Variants of a minibinder against orotate phosphoribosyltransferase

Our target was orotate phosphoribosyltransferase from Cryptococcus neoformans var. grubii serotype A.

Here is its sequence: MSSQALDSAKIAFIEAAIEHGVLLFGNFTLKSGRQSPYFFNAGLLYSSSLLSTTAQAYAKVLSSSRIPDFDVLFGPAYKGISLAAVSAVSLYQQTGKDIGYCYNRKEKKDHGEGGTMVGAPLKGRIVIIDDVLTSGKAIREAIDILKASPEAKLVGIVQLVDRQEKGQSGSGKSTVQEVEEEFGVPVEPIIGLDDIVKYLESSGKWEKELQEVRKYRAEYGVQRS

And here is the starting binder: MSKKKYYYGTGKSAEELLKLFASYIKREIEEVGKEHPDYKELKANLFNFAIELLGYLTYEELRAIIREYFGDELLEDFDKAVEEFRRKQ

A model of the two together, with the target as the first chain:
């Protein structure tokens, strides 16, 4: 790569995330019991400026060579609904590509069985958009919905943050890596842990946080595939 | 009463950041319920983040914010967490 600089869309997203309290540094206990020097609160992605920045970053990932050409962006309920909509708009604005978007309604006992879909028909090449793949359970439920639609083919997954860390399975792999291997599709984030480290290195004002995040990465980190 | 200190250049005061995080924790607790295994970890995260803000906010200011979002219910536990933190200094 001719440039070592962090992509401008990633910088904009990280700065907005810090500004809005979405990305916090400190000492946090994850659900696994693991201590983390940072916390990502996607529940705070609700201002128009932050959604616009986020959508622009998703659109860059969606139009990258790492994501195959696709027909429909699927945003699983509930968090994926707004992400799919705003990202589809940004993708059209950036590239002129006019893809469809859709989402599901949650229904008890009918998840993964082709529950009520809204928007574009679930057919052709499908990319799933979601915020964070913590355990893989939510993404597998979304994939089950696709399996119930024989005209649909999953070709990629985009997410907000890849923590790039070993999961709880003991495999030494992250949840992202396990999903990529299981389903044979790319899982591409807006940012990963490596991007957060690069941002902290270049900023000149996060030295303590940088040291803690580097230490965390050394202990739990995985290489992106 | 001015919110003079900003946490790590975020553009938000320490008080604003704690209130945002407390609001998030409150919603998570309401969603899972106090019987859920995650409740203990959610409390720990709230207290740990509040303690990170000592020096930006006074102990009394931290308690006031905890009370605002959770009532008196968590104050005894928070006081114990602060006491333990101070013992280790």
């Amino acid at each position: 790569m001719s440039s070592q600089a962090l992509d401008s869309a990633k910088i904009a997203f990280i700065e907005a995330a810090i500004e809005h309290g979405v990305l916090l540094f400190g000492n946090f206990t994850l659900k696994s019991g693991r201590q983390s020097p940072y916390f990502f609160n996607a529940g705070l992605l609700y201002s128009s400026s932050l959604l616009s920045t986020t959508a622009q970053a998703y659109a860059k990932v969606l139009s990258s060579s790492r994501i195959p050409d696709f027909d429909v962006l699927f945003g699983p309920a509930y968090k994926g609904i707004s992400l799919a909509a705003v990202s589809a708009v940004s993708l059209y604005q950036q590239t002129g590509k006019d893809i469809g978007y859709c989402y599901n309604r949650k229904e008890k006992k009918d998840h993964g069985e082709g529950g009520t879909m809204v928007g574009a028909p679930l057919k052709g090449r499908i990319v799933i958009i979601d915020d964070v793949l913590t355990s893989g359970k939510a993404i597998r439920e979304a994939i089950d919905i696709l399996k119930a639609s024989p005209e649909a083919k999953l070709v990629g997954i985009v997410q907000l943050v890849d923590r790039q860390e070993k999961g709880q399975s003991g495999s030494g792999k992250s949840t992202v890596q396990e999903v990529e291997e299981e389903f044979g599709v790319p899982v591409e984030p807006i940012i990963g842990l490596d991007d957060i480290v690069k941002y902290l290195e270049s900023s000149g004002k996060w030295e303590k946080e940088l040291q803690e995040v580097r230490k965390y990465r050394a202990e739990y980190g995985v290489q992106r595939s | 009463m001015s919110k003079k200190k900003y946490y790590y250049g975020t553009g938000k005061s320490a008080e604003e950041l704690l209130k945002l995080f407390a609001s998030y924790i409150k919603r998570e607790i309401e969603e899972v319920g106090k019987e859920h295994p995650d409740y203990k970890e959610l409390k720990a995260n709230l207290f740990n983040f509040a303690i990170e803000l000592l020096g930006y906010l006074t102990y009394e200011e931290l308690r006031a914010i905890i009370r605002e979002y959770f009532g008196d219910e968590l104050l005894e536990d928070f006081d114990k967490a602060v006491e333990e933190f101070r013992r280790k200094q």

Every structure and binding outcome here was predicted by computation, and none was measured.

With K12R/L17M made in the starting binder, binding was predicted to be far better. The start had no reliable placement on the target. Now R12, in a binder loop, lay against target E19 and hydrogen-bonded to its backbone, while M17, in the first helix, grazed target I18, E19, G21 and L24. This variant could not separate the two mutations, and it became the running best.

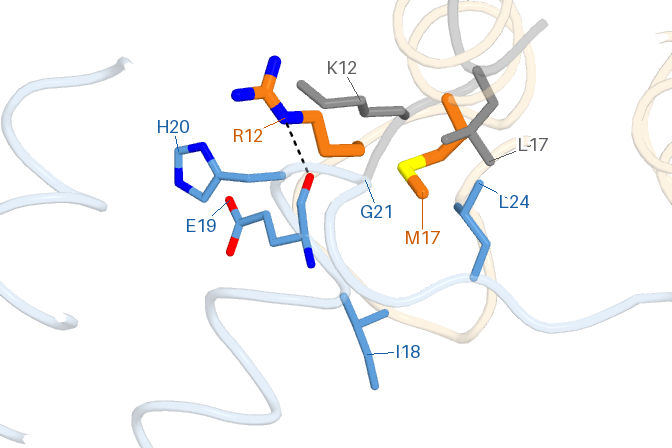
K12R/L17M near target I18, E19, H20, G21 and L24, with old side chains gray, new ones orange and target residues blue. Only one of the repeated predictions is pictured each time, with dashes for its possible hydrogen bonds; the text follows the consensus of the predictions, so the two can differ.

When Y7K was made in that design, predicted binding stayed about level. Binder position 7 traded contact with target I18 for a salt bridge to target E209, while binder E52 lost its bridge to target K208. The changes may have cancelled, and the running best stood.

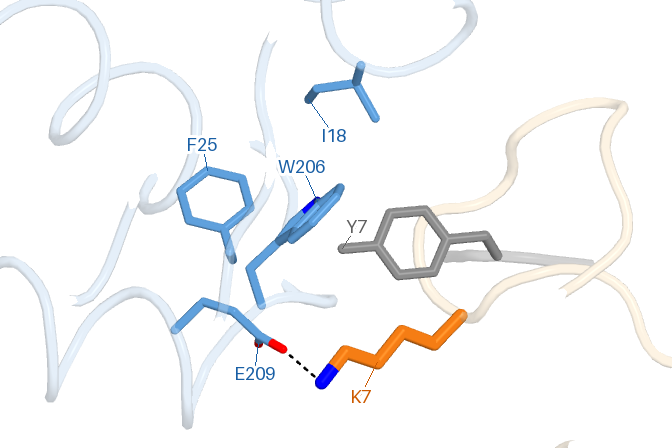
Y7K with target I18, F25, W206 and E209.

Next came R12K, and the computed verdict was a loss. Lysine still rested on target E19 but lacked the backbone hydrogen bond, which arginine's longer reach and additional donors probably made easier. Arginine stayed.

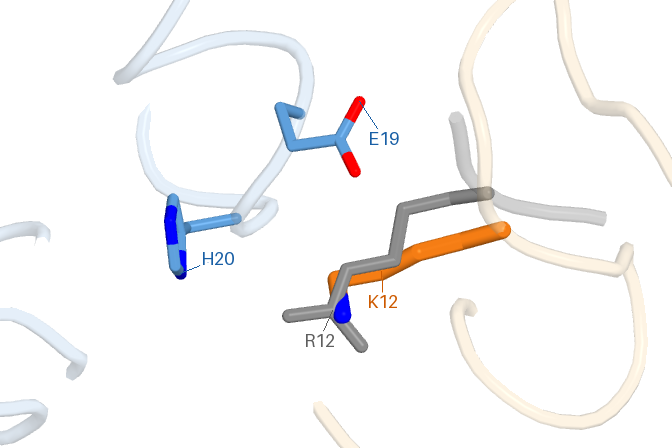
R12K beside target E19 and H20.

E41M seemed to help predicted binding. In the binder's second helix, glutamate had touched target T29 and hydrogen-bonded to the backbone of K31. Methionine gave up that bond and lay along target T29, L30 and K31, suggesting that this stretch suited a flexible, nonpolar side chain. This became the running best.

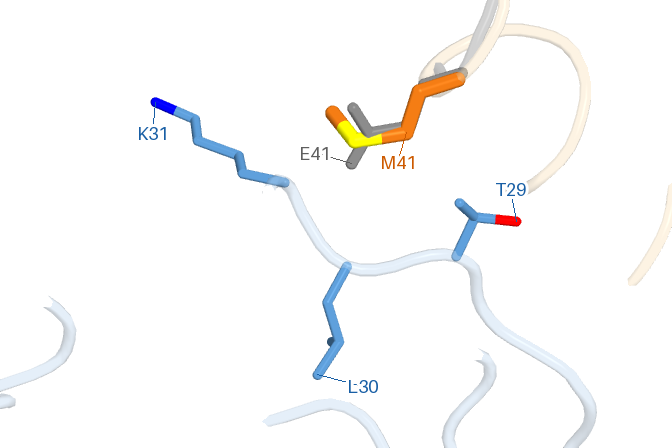
E41M with target T29, L30 and K31.

The binder was then altered by M17S, and its modelled grip loosened sharply. Methionine had only brushed target I18, E19, G21 and L24, and serine made no lasting contact. Such light contacts hardly explained so large a loss, though methionine's nonpolar bulk may have helped seat the helix.

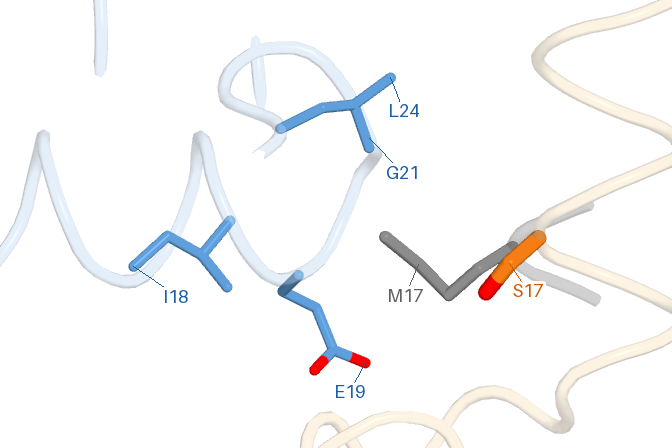
M17S near target I18, E19, G21 and L24.

Once L20K/F21Y was in the sequence, predicted affinity was lower. Lysine replaced leucine's faint contacts with a hydrogen bond to the backbone of target H20, and tyrosine kept phenylalanine's partners, target L24, F28 and F39. Partly burying either new polar group might have been costly, but neither could be blamed alone.

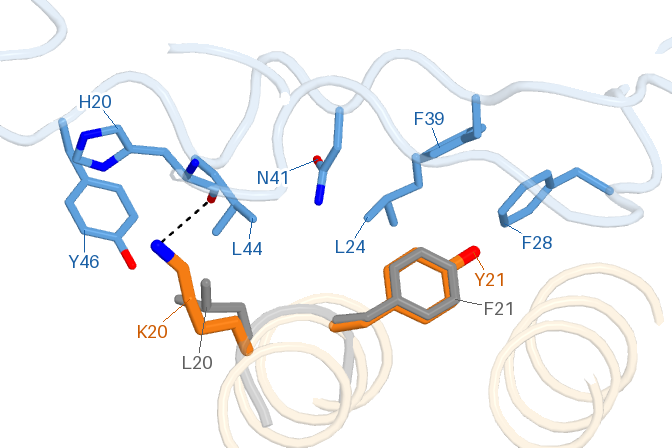
L20K/F21Y among target H20, L24, F28, F39, N41, L44 and Y46.

With F21G, binding was expected to be far poorer. The binder's ring had sat against target L24, F28 and F39, and glycine held none of them. Binder Y24 also lost target F39. Most likely, this hydrophobic patch needed a large side chain to cover it.

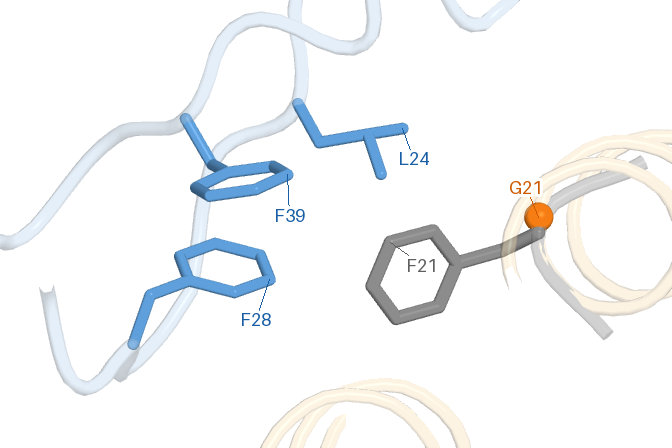
F21G with target L24, F28 and F39.

When Y8K/E52Y was made, predicted binding went up. Binder K8 kept contact with target W206 and formed a salt bridge to E209, replacing hydrogen bonds to target K205 and E209. Position 52 gave up its bridge to target K208, but the tyrosine spread beyond G26 onto target F25 and E209, hydrogen-bonding to the latter. Both mutations entered the running best, with the credit unresolved.

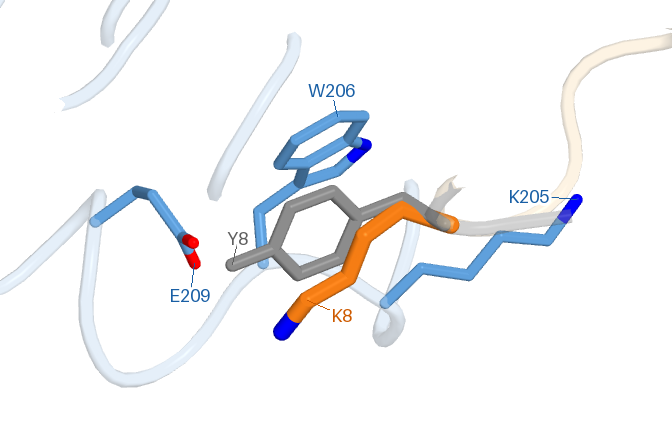
Y8K beside target K205, W206 and E209.

For Y24A/M41L, the computed verdict was neutral. Alanine kept target L44 but lost F39 and N41. Leucine touched target T29, L30 and K31, where methionine by now reached only T29 and K31. Either both mutations were tolerated or they offset each other, and neither was carried forward.

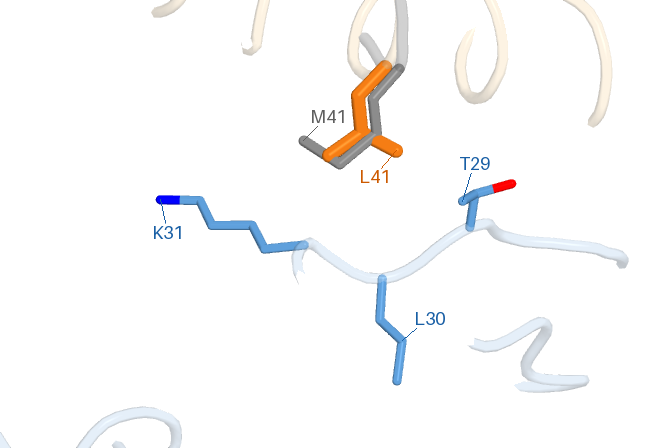
M41L with target T29, L30 and K31.

K8E seemed to hurt predicted binding. The salt bridge to target E209 disappeared, and glutamate only skimmed target K205 and W206. A negative charge here was probably repelled by E209, so lysine stayed.

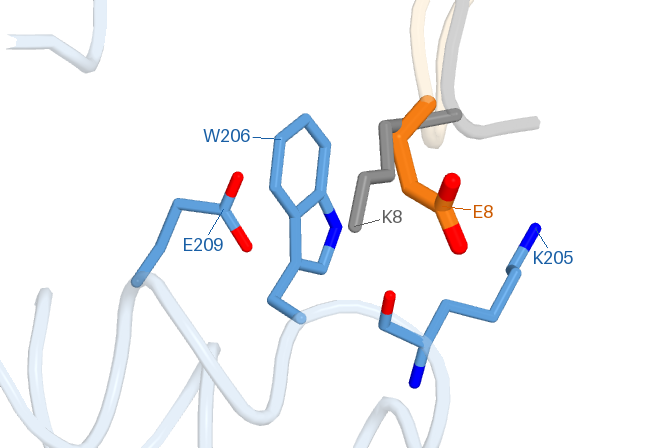
K8E near target K205, W206 and E209.

Altering the binder by F49T/Y52I greatly loosened its modelled grip. Threonine lost target L24 and scarcely reached F28, while isoleucine kept target G26 but lost F25 and E209. Short, branched side chains apparently could not span what the two rings had covered, though their separate costs were unknown.

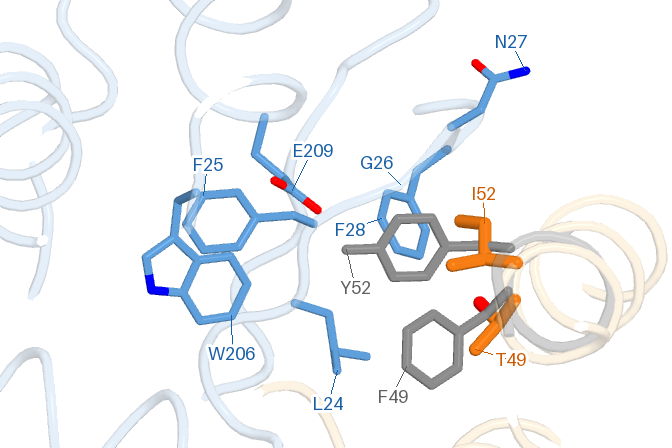
F49T/Y52I among target L24, F25, G26, N27, F28, W206 and E209.

Once G9N/Y52Q was in place, computed affinity was lower. Asparagine gained contact with target K205 and W206, including a hydrogen bond to the K205 backbone. Glutamine, however, lost target E209 and only grazed F25 and G26. Losing the ring may have outweighed the gains, but replacing a flexible glycine could also have strained the loop.

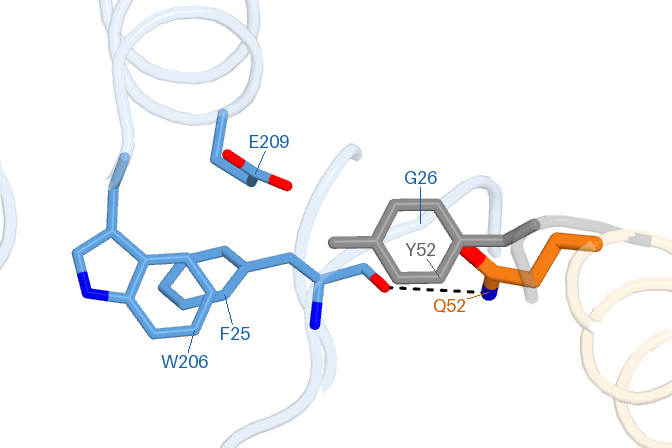
Y52Q with target F25, G26, W206 and E209.

With N48I, binding was predicted to be far poorer. Asparagine had hydrogen-bonded to the backbone of target N27, whereas isoleucine could only lean on that residue. Beyond the lost bond, a branched, nonpolar group may have fitted badly against this polar spot.

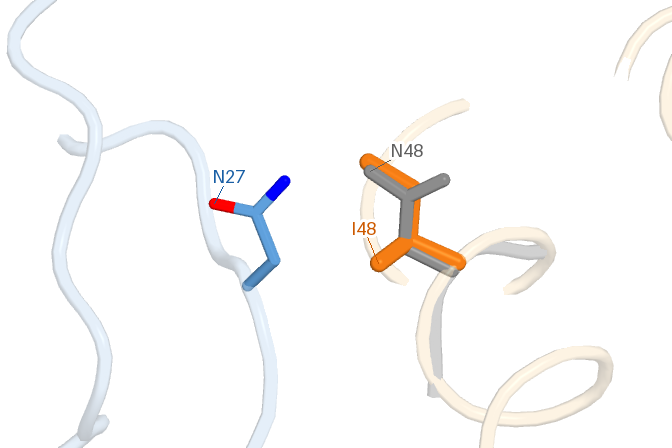
N48I beside target N27.

When M41D/F49V was made, predicted binding fell steeply. Aspartate kept target T29 but lost K31, and valine kept target F28 but lost L24. The whole binder shifted, with its F21 leaving target F28 and its R12 losing the hydrogen bond to target E19. Shortening both side chains probably unseated the second helix.

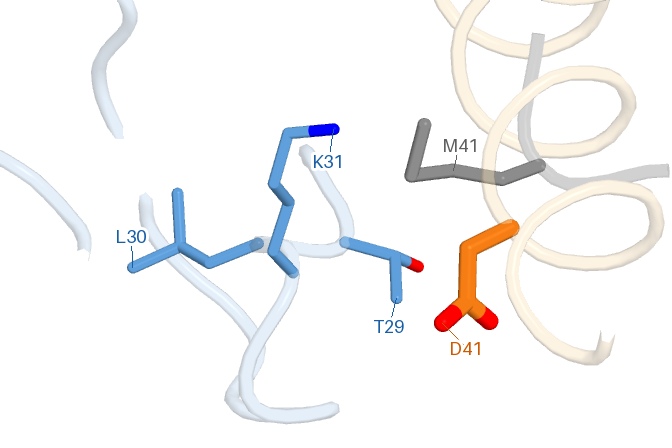
M41D with target T29, L30 and K31.

For K8R/L20E, the computed verdict was a loss. Arginine preserved lysine's contact with target W206 and its bridge to E209, while glutamate drew back from target H20, on which leucine had rested. That pointed toward L20E, without isolating it.

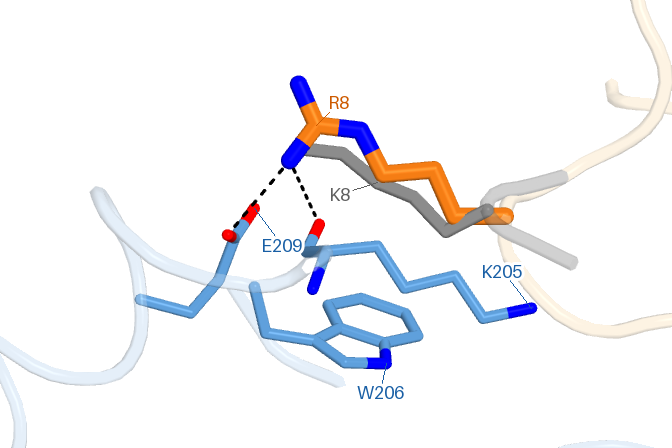
K8R near target K205, W206 and E209.

F49Y seemed to help predicted binding. Tyrosine met the same target residues, L24 and F28, so its own contacts did not explain the gain. Elsewhere, binder T10 settled against target I18 and W206, and binder K8 against target E209, perhaps reflecting a better overall fit. Binder N48 lost its hydrogen bond to target N27, so that bond was apparently dispensable. This became the running best.

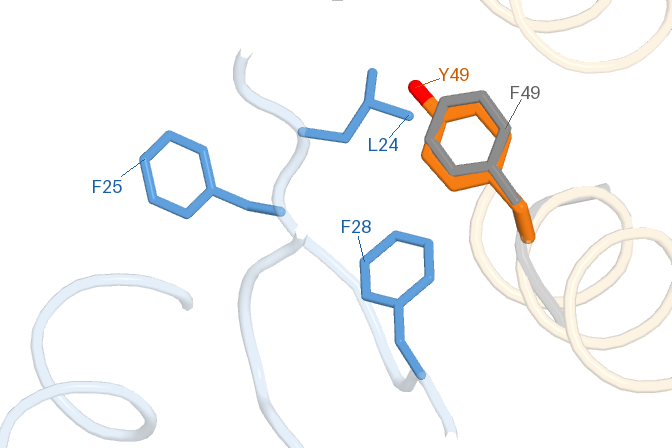
F49Y with target L24, F25 and F28.

The binder was altered by M17R, and its modelled grip loosened. Arginine engaged target I18 more closely than methionine had, hydrogen-bonding to its backbone, yet binder R27 lost its bond to target G43 and binder K8 sat less snugly on target E209. As with serine, the position seemed to prefer something nonpolar.

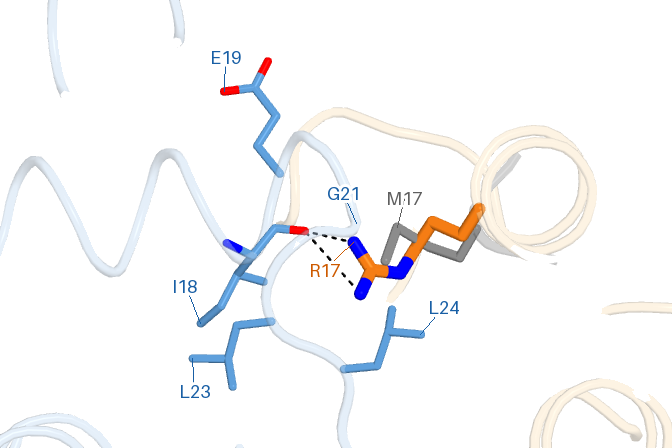
M17R among target I18, E19, G21, L23 and L24.

Once T10P was in the sequence, predicted affinity was lower. Threonine had nestled against target I18 and W206, whereas proline only brushed target E19. Its rigid ring may have bent the binder's loop away.

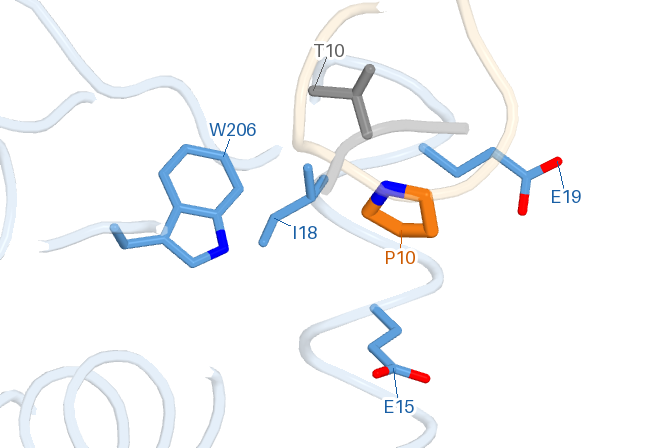
T10P near target E15, I18, E19 and W206.

The best design overall therefore carried Y8K/K12R/L17M/E41M/F49Y/E52Y. It had a confidently modelled interface and was predicted to bind far better than the start.

Here is its sequence: MSKKKYYKGTGRSAEEMLKLFASYIKREIEEVGKEHPDYKMLKANLFNYAIYLLGYLTYEELRAIIREYFGDELLEDFDKAVEEFRRKQ

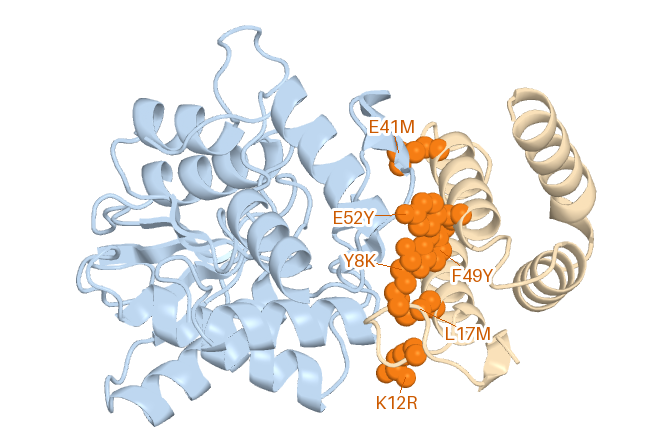
The final complex, with the target pale blue, the binder pale orange and side chains that differ from the start as orange spheres.

So what did this target want from a binder? At the center, the predictions favored aromatic rings: binder F21 on target L24, F28 and F39, binder Y49 on target L24 and F28, and binder Y52 across target F25, G26 and E209. In the binder's loop, they favored a positive charge at position 8 facing target E209, threonine over proline at 10, and arginine over lysine at 12, reaching the backbone of target E19. Along the binder's helices, they favored methionine at 17, leucine at 20, methionine or perhaps leucine at 41, and asparagine over isoleucine at 48.

They argued against shrinking the rings at binder positions 21, 49 and 52, putting an acid at 8 or 41, or placing polar or charged groups at 17 or 20. The evidence at 20 and 52, and against shrinking 49, came only from paired mutations. Overall, the predictions favored keeping the target's hydrophobic surface covered, and an extra hydrogen bond or salt bridge was no guarantee of a gain.